Target: Tetratrico peptide repeat group 5 domain-containing protein, from Bacillaceae
Target sequence: MNQQQIETIDSFLREGNDSDALKQLHHWLKDNPHDGDVHYYLASTYDSKGEEKKAYPHYEKAIELGLDEEKVKGAFLGLGSTYRTLGMYKESKATFELGLARFPEDNALKVFYSLTLYNVREHEKAMEVLLTCLIETTHDQNILQYRNALAFYSKQLNRIWV
Starting binder, the first current lead: MTAAEARAELERLAAGDSPLSREEVDRITRLLFAIKTAGDEETFERFVRLDRISALFADFDRFR

The two are predicted to dock like this:
């Protein structure tokens, strides 16, 4: 997509005119069916409307076609969350793991990944991811004084010390 | 891109022993994603276990 097309869609979305945004995006897609950016905007617009079942195929296509770094990160997060909302937990987990393979330091991906880990009953791993993210991002000195203990326990939550 | 073409490119990307470049990581994750969305679980699991590629998933513990 070019800058003029981006401004056109942003203008529709600022006005709350999702219907005209979707019409315009589908029109551009007919002329250029391999535009990853158009698929990304379709997905994010359907997602913001709560139409996750329409959103996820466009997220999939956008990732396959290739996106710039900020959009591809947003697409992994959006798709992983959309799959989770639909109860597609295996697809959600794989999406977040691929996203984290690409962006291993992204804390938003880590947090949303932990939600999906809860849904697939990997509760210990979900807690480890969240605790690690908490101690790495918090500025609360009351938490930070226990950083080493929390890091130690996060890997062995079920262990009993006698 | 066909499944055979995706597998062939993944084999080539997996064959090196140097650290993966940013561009190589992007390419590998896109190819793995395409294989996964195509439903080819066996191929996906094979590639994520290859030494060079598995390192991308081992880095999850580097959240600290």
């Amino acid at each position: 997509m070019n800058q003029q097309q981006i401004e056109t869609i942003d203008s529709f979305l600022r006005e709350g005119n999702d219907s005209d945004a979707l019409k315009q995006l589908h029109h551009w897609l007919k002329d250029n069916p391999h535009d990853g950016d158009v698929h990304y905007y379709l997905a994010s617009t359907y997602d913001s409307k709560g139409e996750e079942k329409k959103a996820y195929p466009h997220y999939e296509k956008a990732i396959e076609l290739g996106l710039d770094e900020e959009k591809v990160k947003g697409a992994f997060l959006g798709l992983g969350s959309t799959y989770r909302t639909l109860g597609m937990y295996k697809e959600s987990k794989a999406t977040f793991e691929l996203g984290l393979a690409r962006f291993p330091e992204d804390n938003a991906l880590k947090v949303f990944y932990s939600l999906t880990l809860y849904n697939v009953r990997e509760h210990e791993k979900a807690m480890e991811v969240l605790l690690t993210c908490l101690i790495e991002t918090t500025h609360d000195q009351n938490i930070l004084q226990y950083r080493n203990a929390l890091a130690f326990y996060s890997k062995q939550l079920n262990r009993i010390w006698v | 891109m066909t499944a055979a073409e995706a597998r062939a490119e993944l084999e080539r990307l997996a064959a090196g022993d140097s650290p993966l470049s940013r561009e190589e990581v992007d390419r590998i994750t896109r190819l793995l994603f395409a294989i996964k969305t195509a439903g080819d679980e066996e191929t996906f699991e094979r590639f994520v276990r290859l030494d060079r590629i598995s390192a991308l998933f081992a880095d999850f513990d580097r959240f600290r």

Every structure and every verdict on binding below comes out of computed prediction; nothing here has been measured at the bench.

## Round 1: L56Q

L56 is on the binder's helix 4, where its side chain makes only marginal contact with the target's A101. The mutation replaces a greasy leucine with glutamine, similar in length but polar.

The result is a predicted loss, and L56 stays. Q56 has no lasting contact with the target. The modelled pose also moves: binder residues F33 and F44 both come away from the target's L98, while V25 gains A101. A likely reason is that a polar amide suits this nonpolar edge of the interface less well than leucine does.

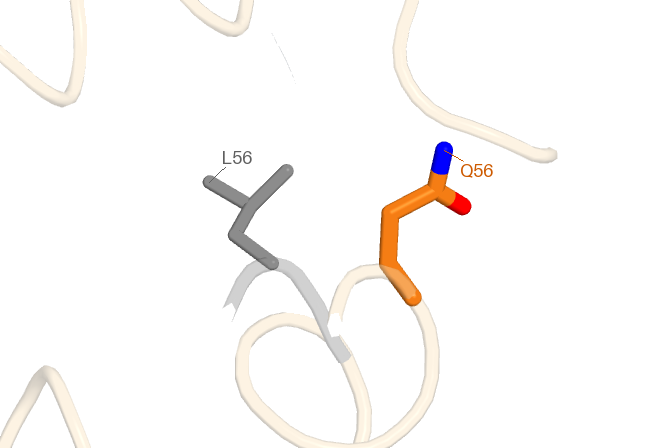
Close-up of L56Q, with the old side chain in gray and the new one in orange; no target residue, which would be blue, lies close enough to be drawn. In every panel, a dashed line is a polar contact in that particular model; only those that persist from model to model count as bonds in the text.

## Round 2: F63W

F63 is in the loop near the binder's C-terminus, resting against K110 and V129 of the target. Tryptophan keeps the aromatic character but is larger.

The prediction hardly changes, so the current lead keeps F63. W63 holds neither of the old contacts, yet this costs nothing visible. The inference is that F63's contacts contribute little to the predicted binding.

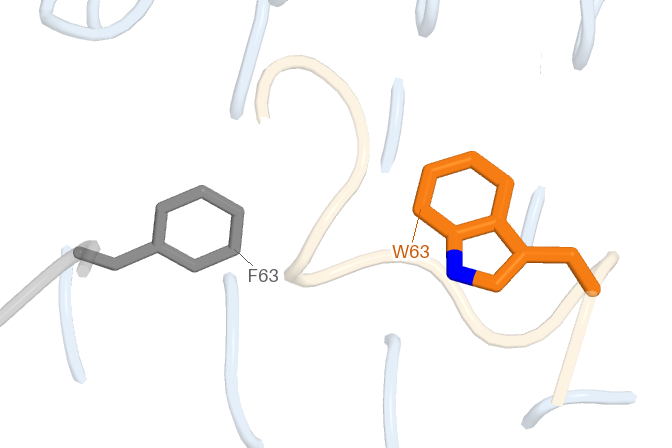
Close-up of F63W, the old side chain in gray and the new in orange, with no target residue near enough to show.

## Round 3: R22L with L56F

Two mutations arrive together. R22, on helix 2, forms a salt bridge with the target's E69 but also sits near R102, which carries the same positive charge. Leucine removes both the attraction and the repulsion. On helix 4, L56F swaps one nonpolar side chain for a larger, aromatic one beside A101.

Together they leave the prediction about where it was, and neither is carried forward. L22 now lies against R102 and F56 against A101, while K36 exchanges its contact with A94 for a salt bridge to E60. Losing one favorable and one unfavorable charge contact at position 22 may roughly balance out, but the pair cannot show what each mutation does alone.

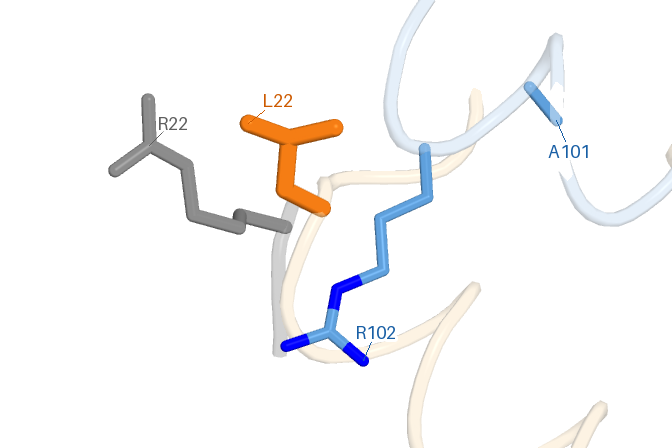
Close-up of R22L beside the target's A101 and R102, old side chain gray and new one orange.

## Round 4: F44H with D61Y

F44, on helix 3, lies against the target's L98. F44H puts a smaller, more polar ring there. D61Y acts in the loop after helix 4, trading a negative charge for a large aromatic side chain at a position with no lasting target contact.

This is a large predicted loss, and both mutations are dropped. The model no longer settles on a dependable pose, so new contacts cannot be read. Histidine's poorer match to a nonpolar leucine may contribute, though D61Y could be equally responsible.

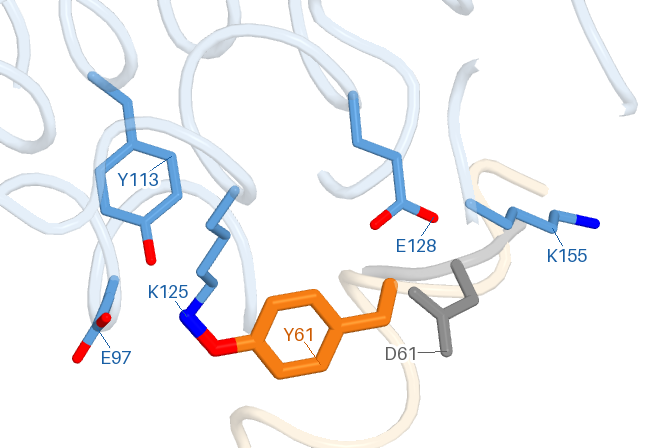
Close-up of D61Y, with the target's E97, Y113, K125, E128 and K155 drawn.

## Round 5: F63Y

The loop residue F63, still touching the target's K110 and V129 in the current lead, is now replaced by tyrosine, which is phenylalanine with an added hydroxyl.

Again there is no real change, and F63 remains. Like W63, Y63 keeps no lasting contact with the target. Two aromatic replacements have now given up the same contacts without a predicted penalty, which suggests that this spot is undemanding.

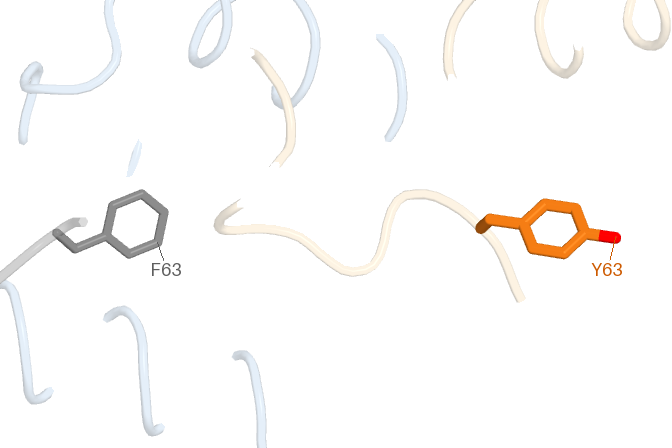
Close-up of F63Y, old side chain gray and new one orange, with no target residue within drawing distance.

## Round 6: V25A

V25 is on helix 2, with its side chain against the target's R102. Alanine is also nonpolar but smaller.

The model predicts a loss, so V25 is retained. No reliable pose emerges for A25, and its contacts remain unknown. The simplest inference is that alanine offers too little nonpolar surface here.

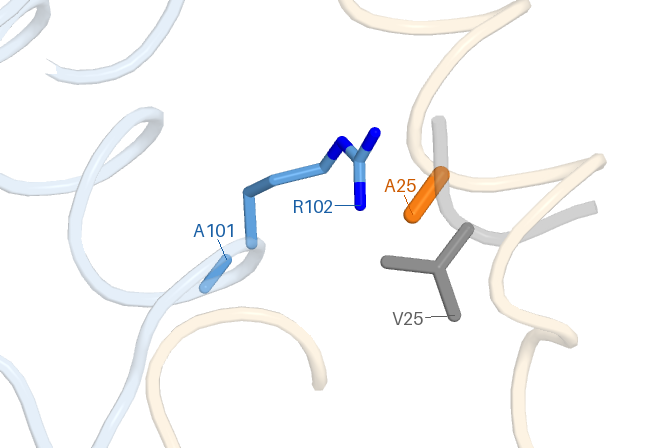
Close-up of V25A next to the target's A101 and R102.

## Round 7: S21T with E45F

Neither starting residue has a lasting contact with the target. S21T, in the loop before helix 2, adds a methyl group and keeps the hydroxyl. E45F, on helix 3, replaces a negative charge with an aromatic ring.

Here comes a predicted gain, and both mutations enter the current lead. T21 still touches nothing on the target, but F45 settles against K90 and E91. The pose shifts as well: V25 reaches A101, T29 reaches F76, and K36 pairs with E60, while R22 loses its salt bridge to E69. The new aromatic surface at 45 is a plausible source of the gain, although this round alone cannot separate it from S21T.

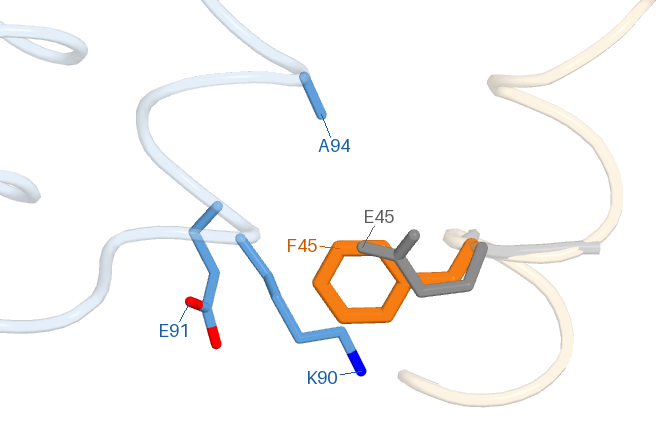
Close-up of E45F with the target's K90, E91 and A94.

## Round 8: F45Q

This mutation tests the newly acquired F45, which covers the target's K90 and E91. Glutamine is polar and uncharged, and has no ring.

A predicted loss follows, and F45 stays. Q45 makes no lasting contact with the target. Elsewhere, R22 regains E69 and F33 regains L98, but V25 loses A101 and T29 loses F76. With position 45 changed alone, the result supports a useful role for phenylalanine's nonpolar ring.

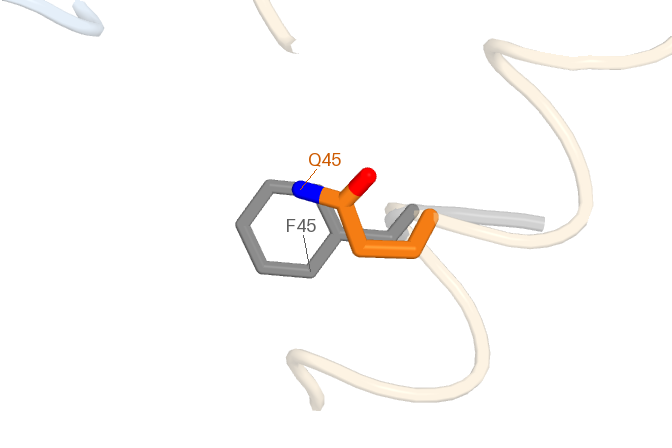
Close-up of F45Q, the old ring in gray and the new side chain in orange, with no target residue close enough to appear.

## Round 9: R22D

In the current lead, the side chain of R22 hydrogen-bonds to the backbone of the target's R102. Aspartate is shorter and reverses the charge on this part of helix 2.

The outcome is level, and R22 is kept. D22 has only a slight contact with R102. An opposite charge near R102 may compensate for the lost hydrogen bond.

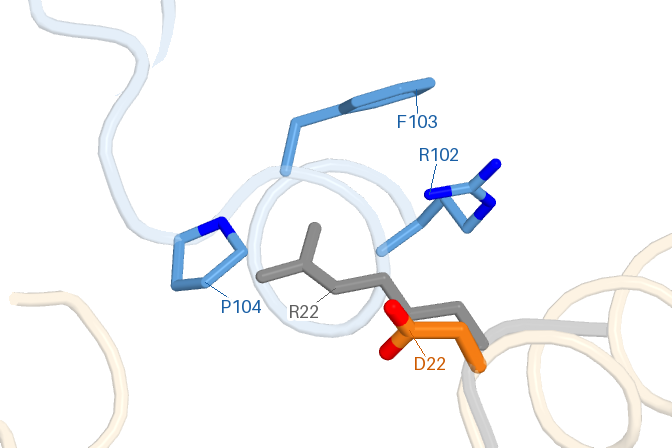
Close-up of R22D near the target's R102, F103 and P104.

## Round 10: F45Y

F45 still lies on the target's K90 and E91. Tyrosine preserves the ring and adds a polar hydroxyl.

Despite that close resemblance, the model predicts a loss, and F45 remains. Y45 keeps both contacts and even gains a side-chain hydrogen bond to the backbone of E91. The contacts do not explain the drop; an extra hydrogen bond is no guarantee of a better prediction.

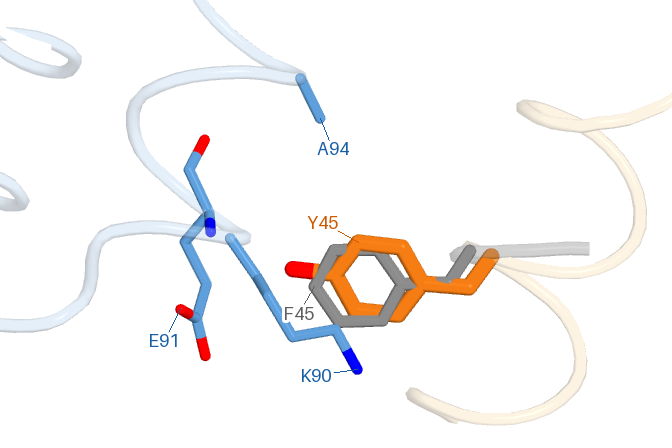
Close-up of F45Y with the target's K90, E91 and A94.

## Round 11: R30K

On helix 2, R30 lies over the target's G66, and its side chain hydrogen-bonds to the backbone of E64 and L65. Lysine keeps the positive charge but loses arginine's broad, multi-nitrogen head.

The prediction stays put, as does R30 in the current lead. K30 has only light contact with I63, E64 and G66. Retaining the positive charge near E64 may be enough to offset the lost hydrogen bonds.

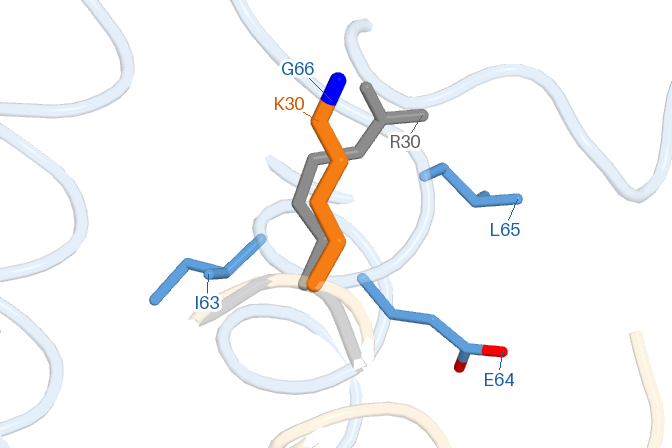
Close-up of R30K with the target's I63, E64, L65 and G66.

## Round 12: F33K with K36H

Both positions are on helix 2. F33 fills a patch formed by the target's E60, I63, E64 and L79, and K36 makes a salt bridge with E60. F33K replaces the ring with a charged chain, while K36H substitutes a shorter side chain that is less reliably positive.

The predicted loss is large, and neither mutation is accepted. No trustworthy pose remains from which to read contacts. Lysine is a poor nonpolar partner for I63 and L79, and histidine a weaker one for E60, but the pair leaves their shares unresolved.

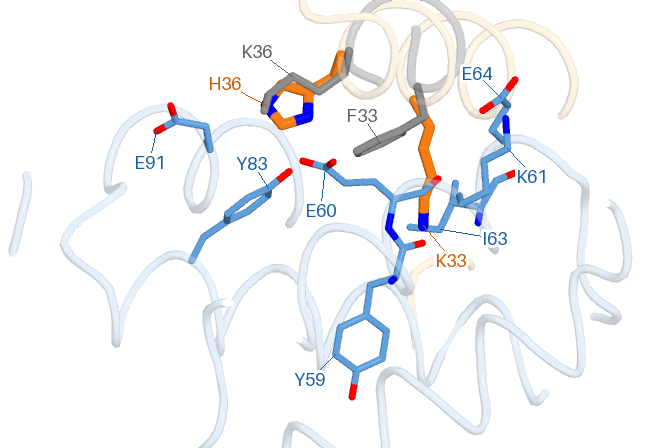
Close-up of F33K and K36H, with the target's Y59, E60, K61, I63, E64, Y83 and E91.

## Round 13: T29I

T29, on helix 2, touches the target's F76. Isoleucine is larger and exchanges threonine's hydroxyl for more hydrocarbon.

This brings a predicted gain, and T29I joins S21T and E45F in the current lead. I29 keeps F76 and adds L98; nearby, F44 also reaches L98. Greater nonpolar surface between two nonpolar target residues is a reasonable explanation.

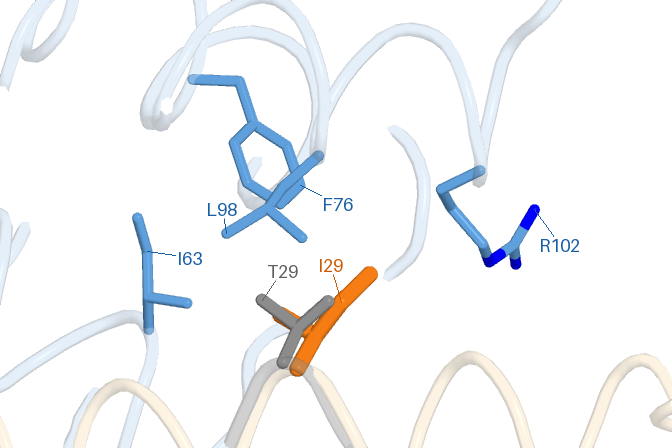
Close-up of T29I among the target's I63, F76, L98 and R102.

## Round 14: A55S

A55 is on helix 4 and has no lasting target contact. Serine is nearly as small but adds a hydroxyl.

Nothing meaningful changes in the prediction, and A55 stays. S55 also leaves the target alone. Elsewhere, F45 gains A94 while I29 loses L98, an exchange that appears roughly neutral.

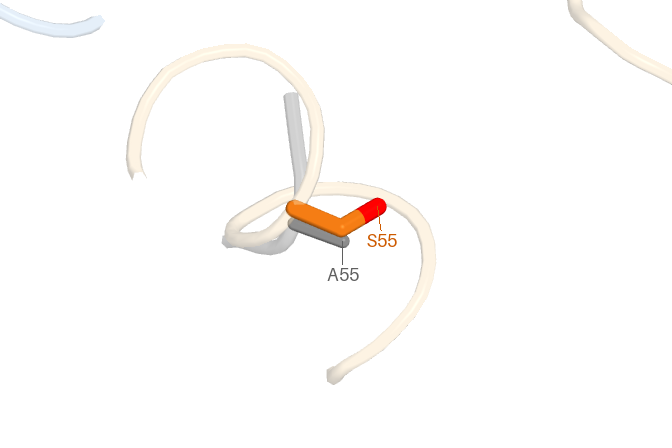
Close-up of A55S, with no target residue near enough to be drawn.

## Round 15: D26Q with F45W

On helix 2, D26 forms a salt bridge with the target's R102; D26Q removes the negative charge. On helix 3, F45W enlarges the ring resting on K90 and E91.

The combination gives a predicted loss, so D26 and F45 both stay. W45 holds K90 and E91 and adds A94, but Q26 has only a faint contact with R102, and F44 loses A94 and L98. The missing charge pair at 26 fits the result, though F45W's own effect remains unknown.

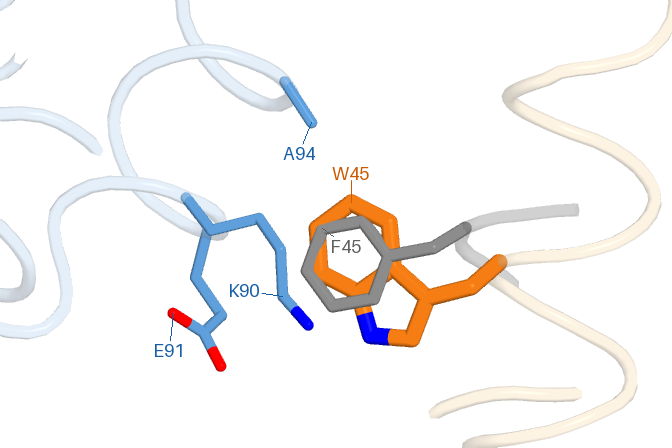
Close-up of F45W with the target's K90, E91 and A94.

## Round 16: K36V with D59K

K36 again forms its salt bridge with the target's E60, and valine would replace it with a short, uncharged side chain. D59K reverses a charge on helix 4, where D59 has no lasting target contact.

The model predicts a large loss, and both mutations are discarded. Its pose is too uncertain to supply new contacts. Valine cannot pair with E60, which may matter, but D59K is not cleared of blame.

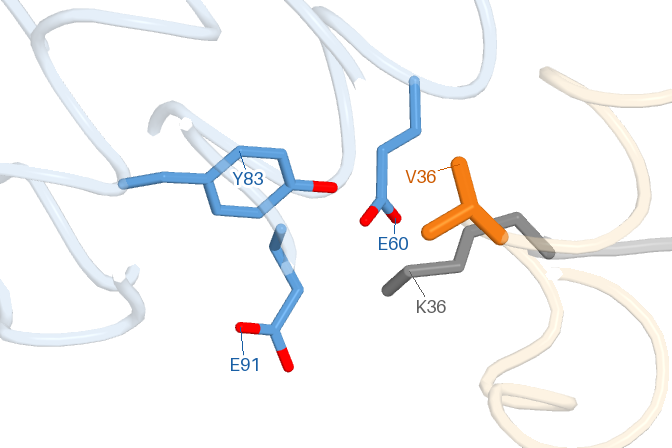
Close-up of K36V with the target's E60, Y83 and E91.

## Round 17: L50S

L50 is in the loop between helices 3 and 4, without lasting contact with the target. Serine is smaller and polar.

The result is a predicted gain, and L50S is carried forward. S50 does not touch the target either. F45 gains A94 and I29 loses L98, the same exchange seen with the neutral A55S, so these contacts do not explain the improvement.

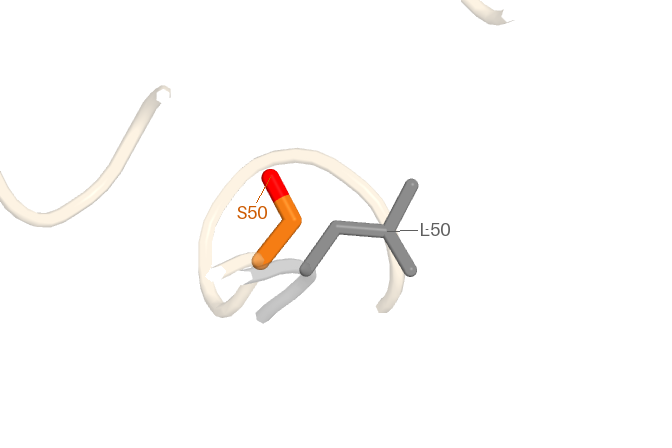
Close-up of L50S, with no target residue in range.

## The final design

The last current lead is the overall best, with a large predicted gain over the start. It carries S21T, T29I, E45F and L50S.

Final sequence: MTAAEARAELERLAAGDSPLTREEVDRIIRLLFAIKTAGDEETFFRFVRSDRISALFADFDRFR

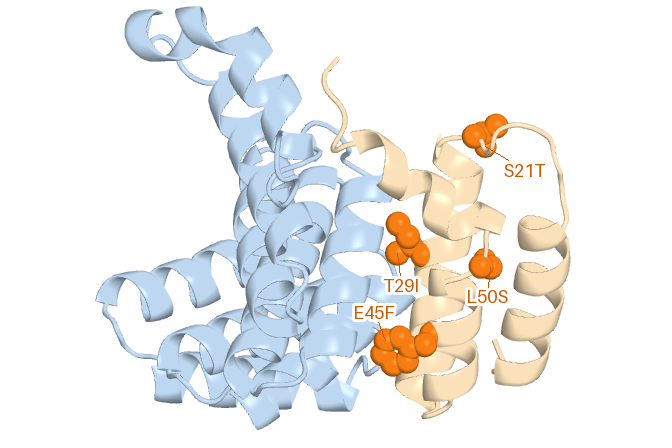
The whole final complex, with the target in pale blue, the binder in pale orange and the side chains that differ from the start as orange spheres.

## What this target wants from a binder

The predictions favor a nonpolar core flanked by well-placed charges. On helix 2, position 29 does better with isoleucine than threonine beside the target's F76, and position 25 prefers valine to alanine near A101 and R102. F33 covers I63 and L79, while F44 meets A94 and L98; keeping both aromatic is the cautious choice, although their replacements were tested only in pairs. At 56, glutamine is disfavored, while phenylalanine is tolerated alongside R22L.

Position 45 favors phenylalanine against K90 and E91. Glutamine and tyrosine both lose ground, and tryptophan has been tried only with D26Q.

For charge, K36 facing E60 and D26 facing R102 look worth keeping. Each replacement came with another mutation, so that advice is provisional. Positions 22 and 30 are more forgiving, as is 63 toward other aromatic residues.

The main things to avoid are polar replacements in the nonpolar patches and the loss of charge partners at 26 and 36. Positions away from the interface also deserve attention: L50S helps the prediction without touching the target, for reasons the contacts leave open.